# A helical minibinder against a Veillonella barstar-domain protein

The starting design is an 87-residue, four-helix binder that lays its first helix across a barstar (barnase inhibitor) domain-containing protein from Veillonella.

Target sequence: MNYINKLTYVSYDGFMEMDNLRNNYDSVLELDCKDITTEDKFWFYFGLYFNFPTRVDNWAAFSDWMRDLAFWDRNKSILIIFKNIDELFCRNLTLQSLAMSVFWEEVLPYWENEVIKVTSGSMQPRQFDVYCVMSQYDDF

Starting binder: SGKFRFIAQFLKFQMSGHEDLQRRFSAQARKLQALADNKISEEAGEKYLEEIREIIKEFAKIKGIPDEEAEEFFELVKKAFYKDINE

Structure prediction before any mutation:
Amino acid sequence: MNYINKLTYVSYDGFMEMDNLRNNYDSVLELDCKDITTEDKFWFYFGLYFNFPTRVDNWAAFSDWMRDLAFWDRNKSILIIFKNIDELFCRNLTLQSLAMSVFWEEVLPYWENEVIKVTSGSMQPRQFDVYCVMSQYDDF
Amino acid sequence: SGKFRFIAQFLKFQMSGHEDLQRRFSAQARKLQALADNKISEEAGEKYLEEIREIIKEFAKIKGIPDEEAEEFFELVKKAFYKDINE
């Protein structure tokens, strides 16, 4: 199985036209970034959804659990939708960029192809996509 | 891609709806990307980075982002460029 796991930026209007997007995945986590004002909340919401067995308080631990998922379904394809991505962490661009980089550099590539080598074939690749949706455009 | 390319795409996308600012940013980012792709030098990128810093500060004002957070983000952008050019 050859997957291409993508992190995609999409406009509000573009996203509203993707009626069938969610239907392509076994598991969909949809988050409103207006509600995610801190890194602790971000890690907490993911821990709830993916059943992390420990509290996460740093990005390295977050990435480790997201590349393990041992306490969650072994075979499900995954879609993560970040609505209002521009509001994440109270509009802190640095924190937003760091968070998305964890998915782009570590989590998505791991499940795309690295997992089979790292686990000597005991775990298989899975489709894992991230969509980052802008809030509705405001004219200033 | 590289780290700079990813971060530049992130910021360019955030500028959706601010076409003049986005266009100015894209022009400088393309020049930095070309320097990084060809491993030219950090020095060659200084003028383009200075323009990107001003663009980031301008965008931050529009979005109500504190100036100190805009400066912090600029340093992340600069680090990403240096990383890609030096590998």

Each effect described here rests on how a predicted structure's interface is judged, so structures and outcomes alike are computed, not measured.

Along binder helix 1, F6, F10 and F13 cover a surface formed by the target's Y9 strand and the helix running through its S97, with binder K3 and Q14 making polar contacts at either end. Helices 3 and 4 and their connecting loop gather around target R91, L93 and T94. Each round edits the incumbent, the best design so far, and is compared with it.

## Helix 1 and the helices around it

Round 1 combines F6R and Q14I. Binder F6 lies against target L7, M100, S101 and W104, while Q14 touches target D86 and hydrogen-bonds to Q96. By the model's reckoning, the variant binds far more weakly than the incumbent, and it cannot be placed reliably. A charge probably suits the greasy patch around F6 poorly, but the two edits cannot be separated.

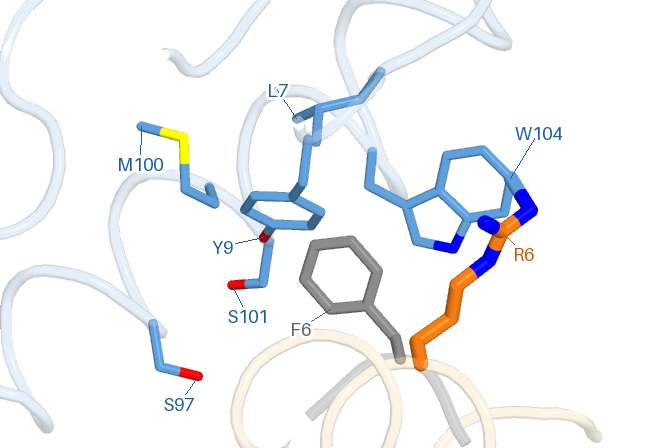
F6R near target L7, M100, S101 and W104, with the old side chain gray, the new one orange and target residues blue. In every panel, a dashed line is a polar contact in that particular model; a bond that most other predictions lack is treated as absent in the text.

Round 2 makes F25A in helix 2, where the phenylalanine has no consistent contact with the target. Carrying F25A, the design is predicted to be a much weaker binder, with no dependable pose. Interface contacts do not explain this; the ring may support the binder's own fold.

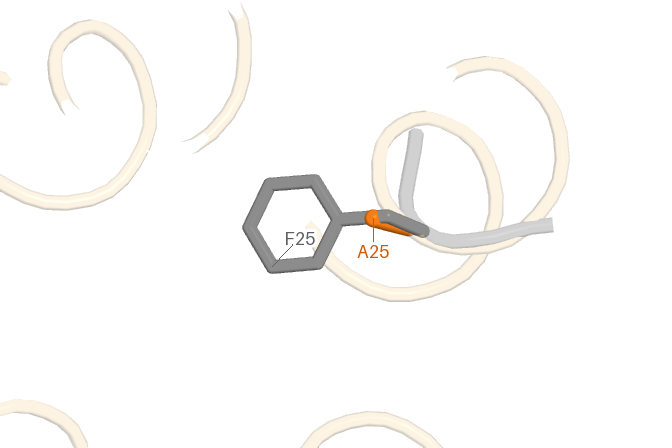
F25A, with no target residue near enough to draw.

Round 3 pairs F59A with E72Y. Binder F59 rests on target L93, and E72 on target T94. The modelled grip is far looser than before, and the docking is uncertain. Alanine could leave a hollow beside L93, or tyrosine could crowd T94.

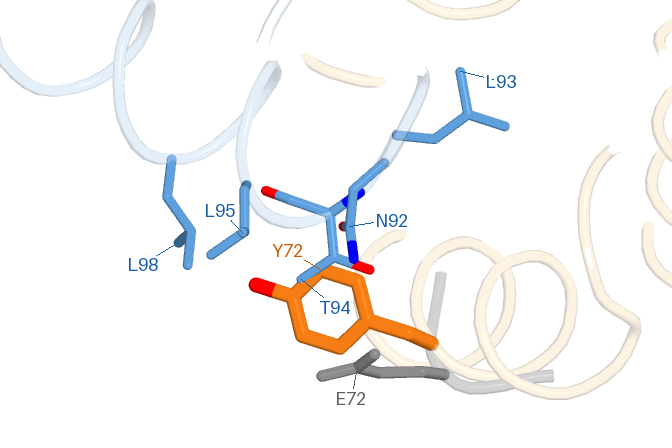
E72Y, laid onto the earlier design's pose, near target N92, L93, T94 and L98.

Round 4 tries A36V, at a helix 2 position away from the interface. The model reckons this variant a weaker binder than the incumbent. V36 also stays off the target, though binder L76 picks up target L98. The contacts offer no explanation for the drop.

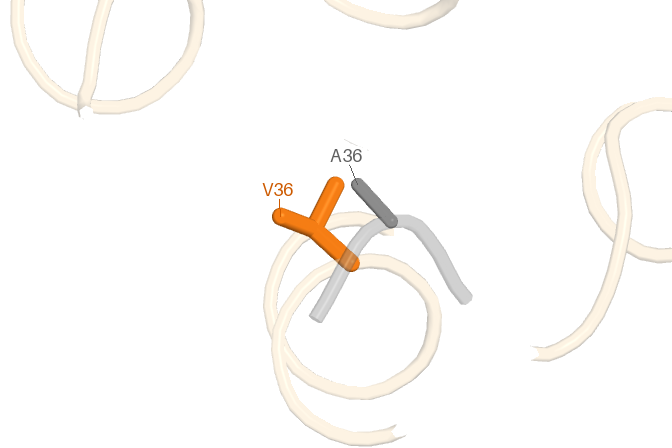
A36V, with no target residue within drawing range.

Round 5 takes F6R with I56L. F6 covers the patch around target M100 and W104, whereas I56 in helix 3 has no regular target partner. With these edits, predicted binding is far weaker and no clear arrangement emerges. Arginine is common to this round and round 1, which casts suspicion on it without isolating it.

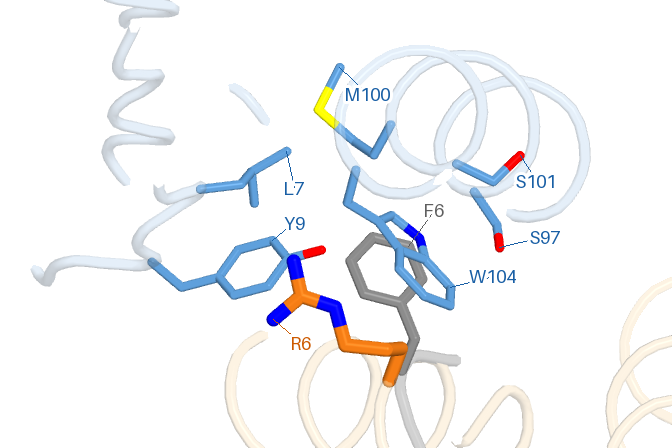
F6R beside target L7, Y9, M100 and W104.

## The aromatic face of helix 1

Round 6 brings K3Y, F13M and I62F. Binder K3 forms a salt bridge with target E105 and a hydrogen bond to S101; F13 meets target Y9, V10 and M134; I62 has no stable contact. The computed hold is much looser, and the pose is unresolved. Tyrosine cannot keep the salt bridge and methionine lacks the flat ring, so there are several possible causes.

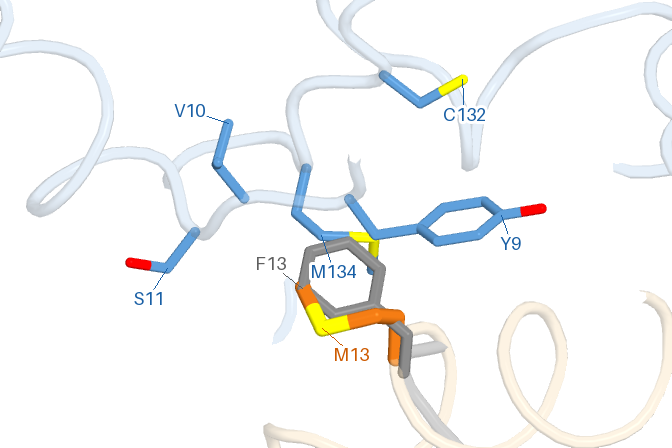
F13M near target Y9, V10, C132 and M134.

Round 7 joins F6W and F10V. F6 sits by target M100 and W104, and F10 nestles among target Y9, L93, Q96 and S97. By the model's estimate, the variant binds far more weakly, without a trustworthy placement. Enlarging one side chain apparently does not make up for shrinking its neighbour.

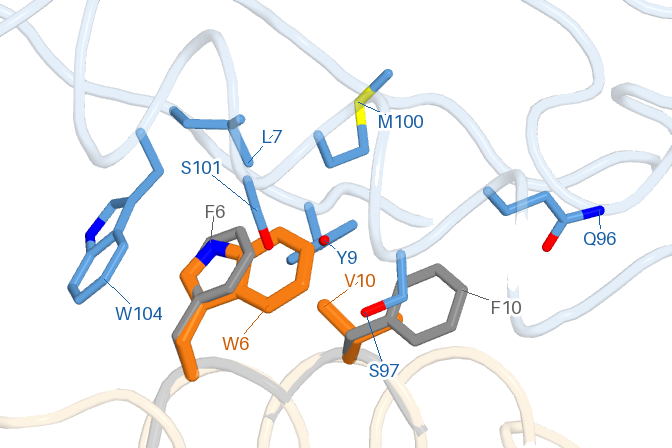
F6W and F10V, laid onto the earlier design's pose, with target Y9, Q96, S97, M100 and W104.

Round 8 makes F13Y alone, adding a hydroxyl to the ring that touches target Y9, V10 and M134. Carrying it, the design is expected to bind much more weakly than the incumbent. Y13 retains only target Y9, and binder K63 loses its backbone hydrogen bond to target R91. The site probably has neither room nor a polar partner for the hydroxyl, so the ring shifts.

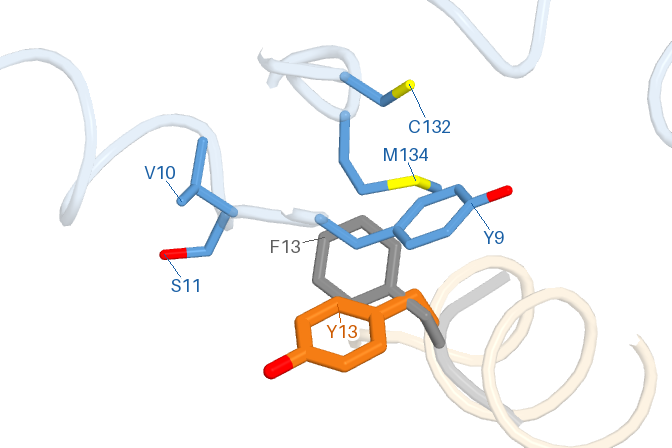
F13Y among target Y9, V10, S11 and M134.

Round 9 combines F10V, F13L and E69D. F10 and F13 share target Y9, while binder E69 only grazes target N92 and T94. The predicted grip is far looser, and the model settles on no pose. Valine and leucine remain hydrophobic, which suggests that size and shape matter here too, although E69D may contribute.

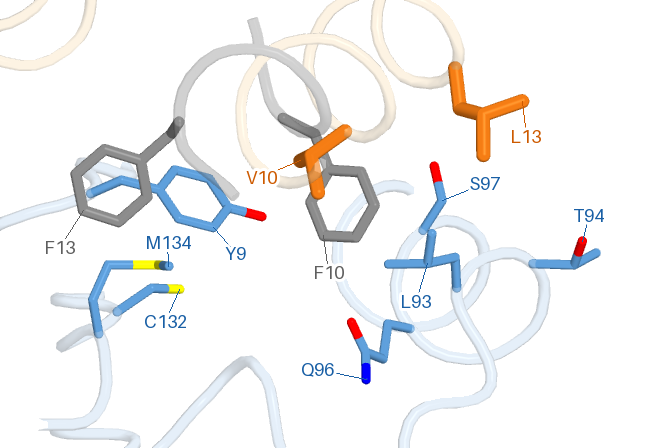
F10V and F13L near target Y9, L93, Q96 and M134.

Round 10 pairs S1A with F6W. Binder S1 just brushes target W104, against which F6 sits firmly. The model makes this a far weaker binder, again with uncertain docking. Because the terminal edit is so mild, the bulkier tryptophan is the likelier cause, consistent with round 7.

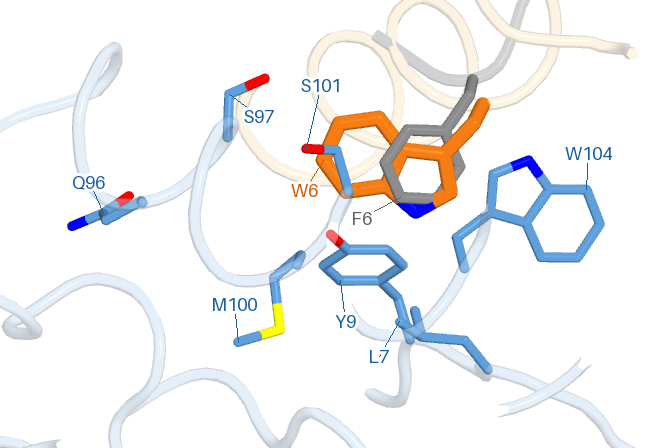
F6W beside target L7, M100, S101 and W104.

## Around target L93 and T94

Round 11 introduces I62L, I65V and F73Y. I62 stays clear of the target, I65 leans on target R91 and L93, and F73 touches L93 while making a backbone hydrogen bond with target T94. With this trio, computed binding is far weaker and no reliable complex forms. A shorter side chain and an added hydroxyl might each disturb the nonpolar cover over L93.

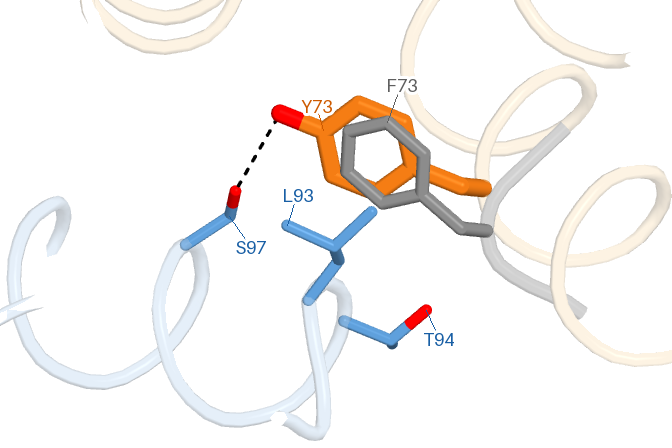
F73Y near target L93, T94 and S97.

Round 12 makes F10M and E72D, at residues that touch target Y9, L93, Q96 and S97, and target T94, respectively. The modelled grip is much looser than before, with the placement in doubt. Flexible methionine may fill the ring's space poorly, and aspartate may fall short of T94.

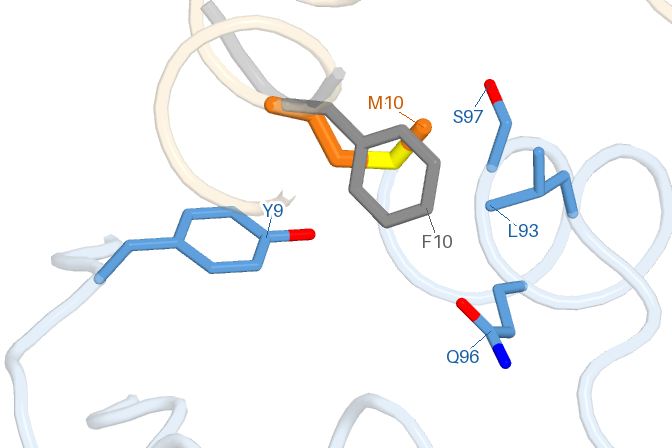
F10M among target Y9, L93, Q96 and S97.

Round 13 couples G17P with L76V. Binder G17, in the loop after helix 1, skims target Y137, and L76 rests on target T94. By the model's reckoning, the variant is a stronger binder, and it becomes the incumbent. P17 lightly touches target M134, V76 keeps T94, and binder K63 gains a salt bridge with target D86. Proline may stiffen the loop, but either edit could be responsible.

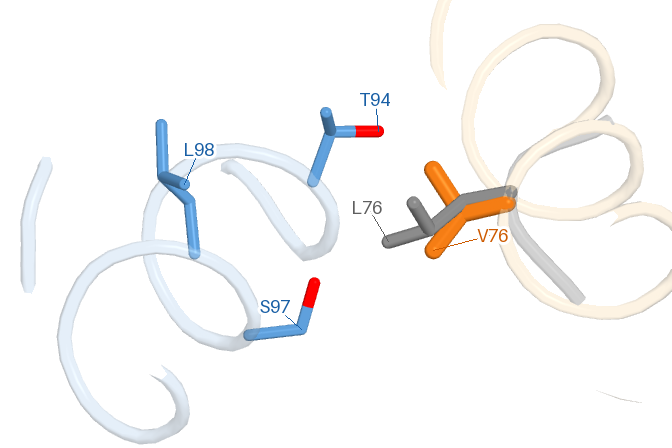
L76V beside target T94, S97 and L98.

## The end of helix 1 and its surroundings

Round 14 tries Q14M, replacing the glutamine that touches target D86 and hydrogen-bonds to target Q96. Carrying Q14M, the design is predicted to bind more strongly than the incumbent, and the edit is kept. M14 lies against target I85 and D86, and binder F13 now reaches I85 too. The Q96 hydrogen bond goes, as do the links from binder K3, F6 and K63 to target S101, L7 and D86, respectively. Extending the hydrophobic surface toward I85 seems to outweigh these losses.

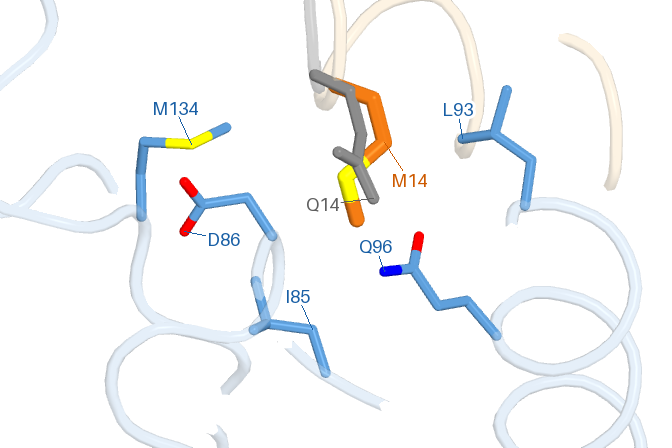
Q14M near target I85, D86, L93 and Q96.

Round 15 combines F10W and F13R. F10 sits among target Y9, L93, Q96 and S97, while F13 by now touches target Y9, V10, I85, C132 and M134. The expected grip is far looser than the incumbent's. W10 keeps the same neighbours, but R13 holds only Y9, adding a hydrogen bond to its backbone. Binder M14 trades target I85 for Y9 and M134, and P17 leaves M134. As with Y13, a polar group appears to withdraw from a nonpolar recess, though W10 may share the blame.

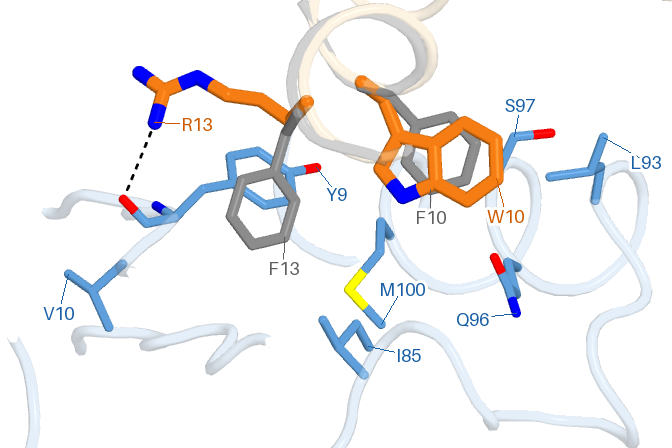
F10W and F13R with target Y9, V10, I85, L93 and Q96.

Round 16 brings M15L at the end of helix 1, plus E19P and A36V in helix 2; none of the old residues holds the target. The model reckons this variant a stronger binder, and all three edits carry forward. The new side chains also stay off the target, but binder M14 gains target L93. Proline near the start of a helix may steady the fold. A36V was unfavourable alone in round 4, so it may be a passenger here or depend on its new context.

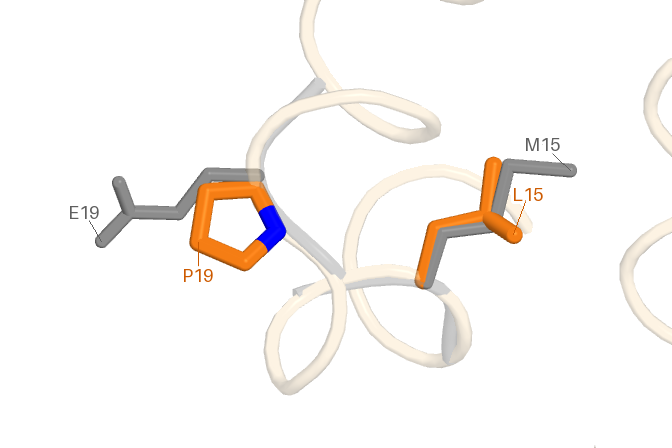
M15L and E19P, with no target residue close enough to show.

Round 17 makes F13M, K63F and E72K. F13 occupies its recess by target Y9 and I85. K63 lies along target R91 despite their like charges, makes a backbone hydrogen bond with it, and forms a salt bridge with target D138; E72 rests on target T94. With these edits, predicted binding is far weaker than the incumbent's. M13 keeps only target Y9 and M134, F63 moves to target Y137, and K72 scarcely reaches T94. Binder I65 loses R91, V76 loses T94, and F73 loses its hydrogen bond to T94. Both sides of the interface seem to loosen, with no single edit identifiable as the cause.

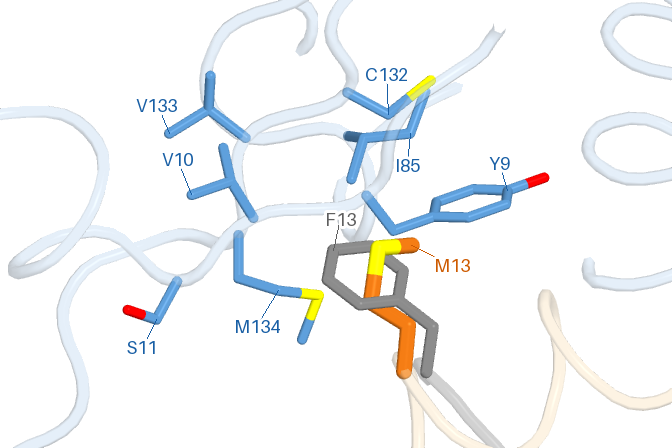
F13M near target Y9, V10, I85, C132 and M134.

## What the target wants

The best design overall is the one from round 16, carrying Q14M, M15L, G17P, E19P, A36V and L76V. It is predicted to bind far better than the start, with a confidently modelled interface.

Final binder: SGKFRFIAQFLKFMLSPHPDLQRRFSAQARKLQALVDNKISEEAGEKYLEEIREIIKEFAKIKGIPDEEAEEFFEVVKKAFYKDINE

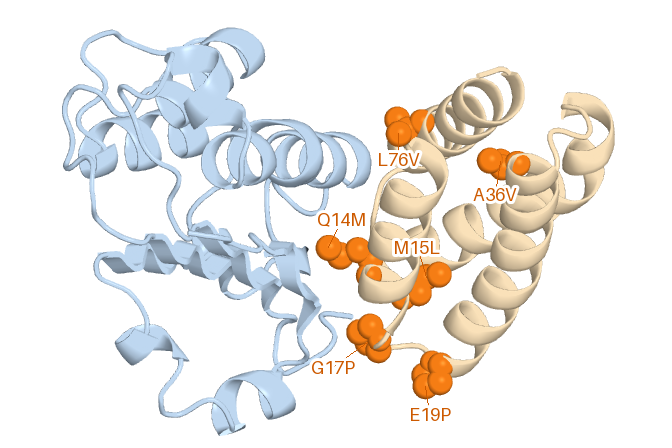
The whole final complex, with the target pale blue, the binder pale orange and side chains that differ from the start as orange spheres.

The predictions favor phenylalanine at binder positions 6, 10 and 13, facing target M100 and W104, Y9 and L93, and V10, I85 and M134, respectively. The evidence is cleanest at 13, where even an added hydroxyl is costly; positions 6 and 10 were only edited alongside others. At 14, they favor a flexible hydrophobic methionine reaching target I85 and L93 over a hydrogen-bonding glutamine.

The favored design also covers target L93 with nonpolar F59, I65 and F73, and meets target T94 with E72, F73 and V76. At the edges, its K3 and K63 pair with target E105 and D138, though neither lysine was tested alone. Away from the main contacts, the predictions favor keeping binder F25 and are compatible with prolines at 17 and 19. They argue against shrinking, enlarging or adding polarity to the helix 1 rings, and against assuming that a residue which misses the target is free to change.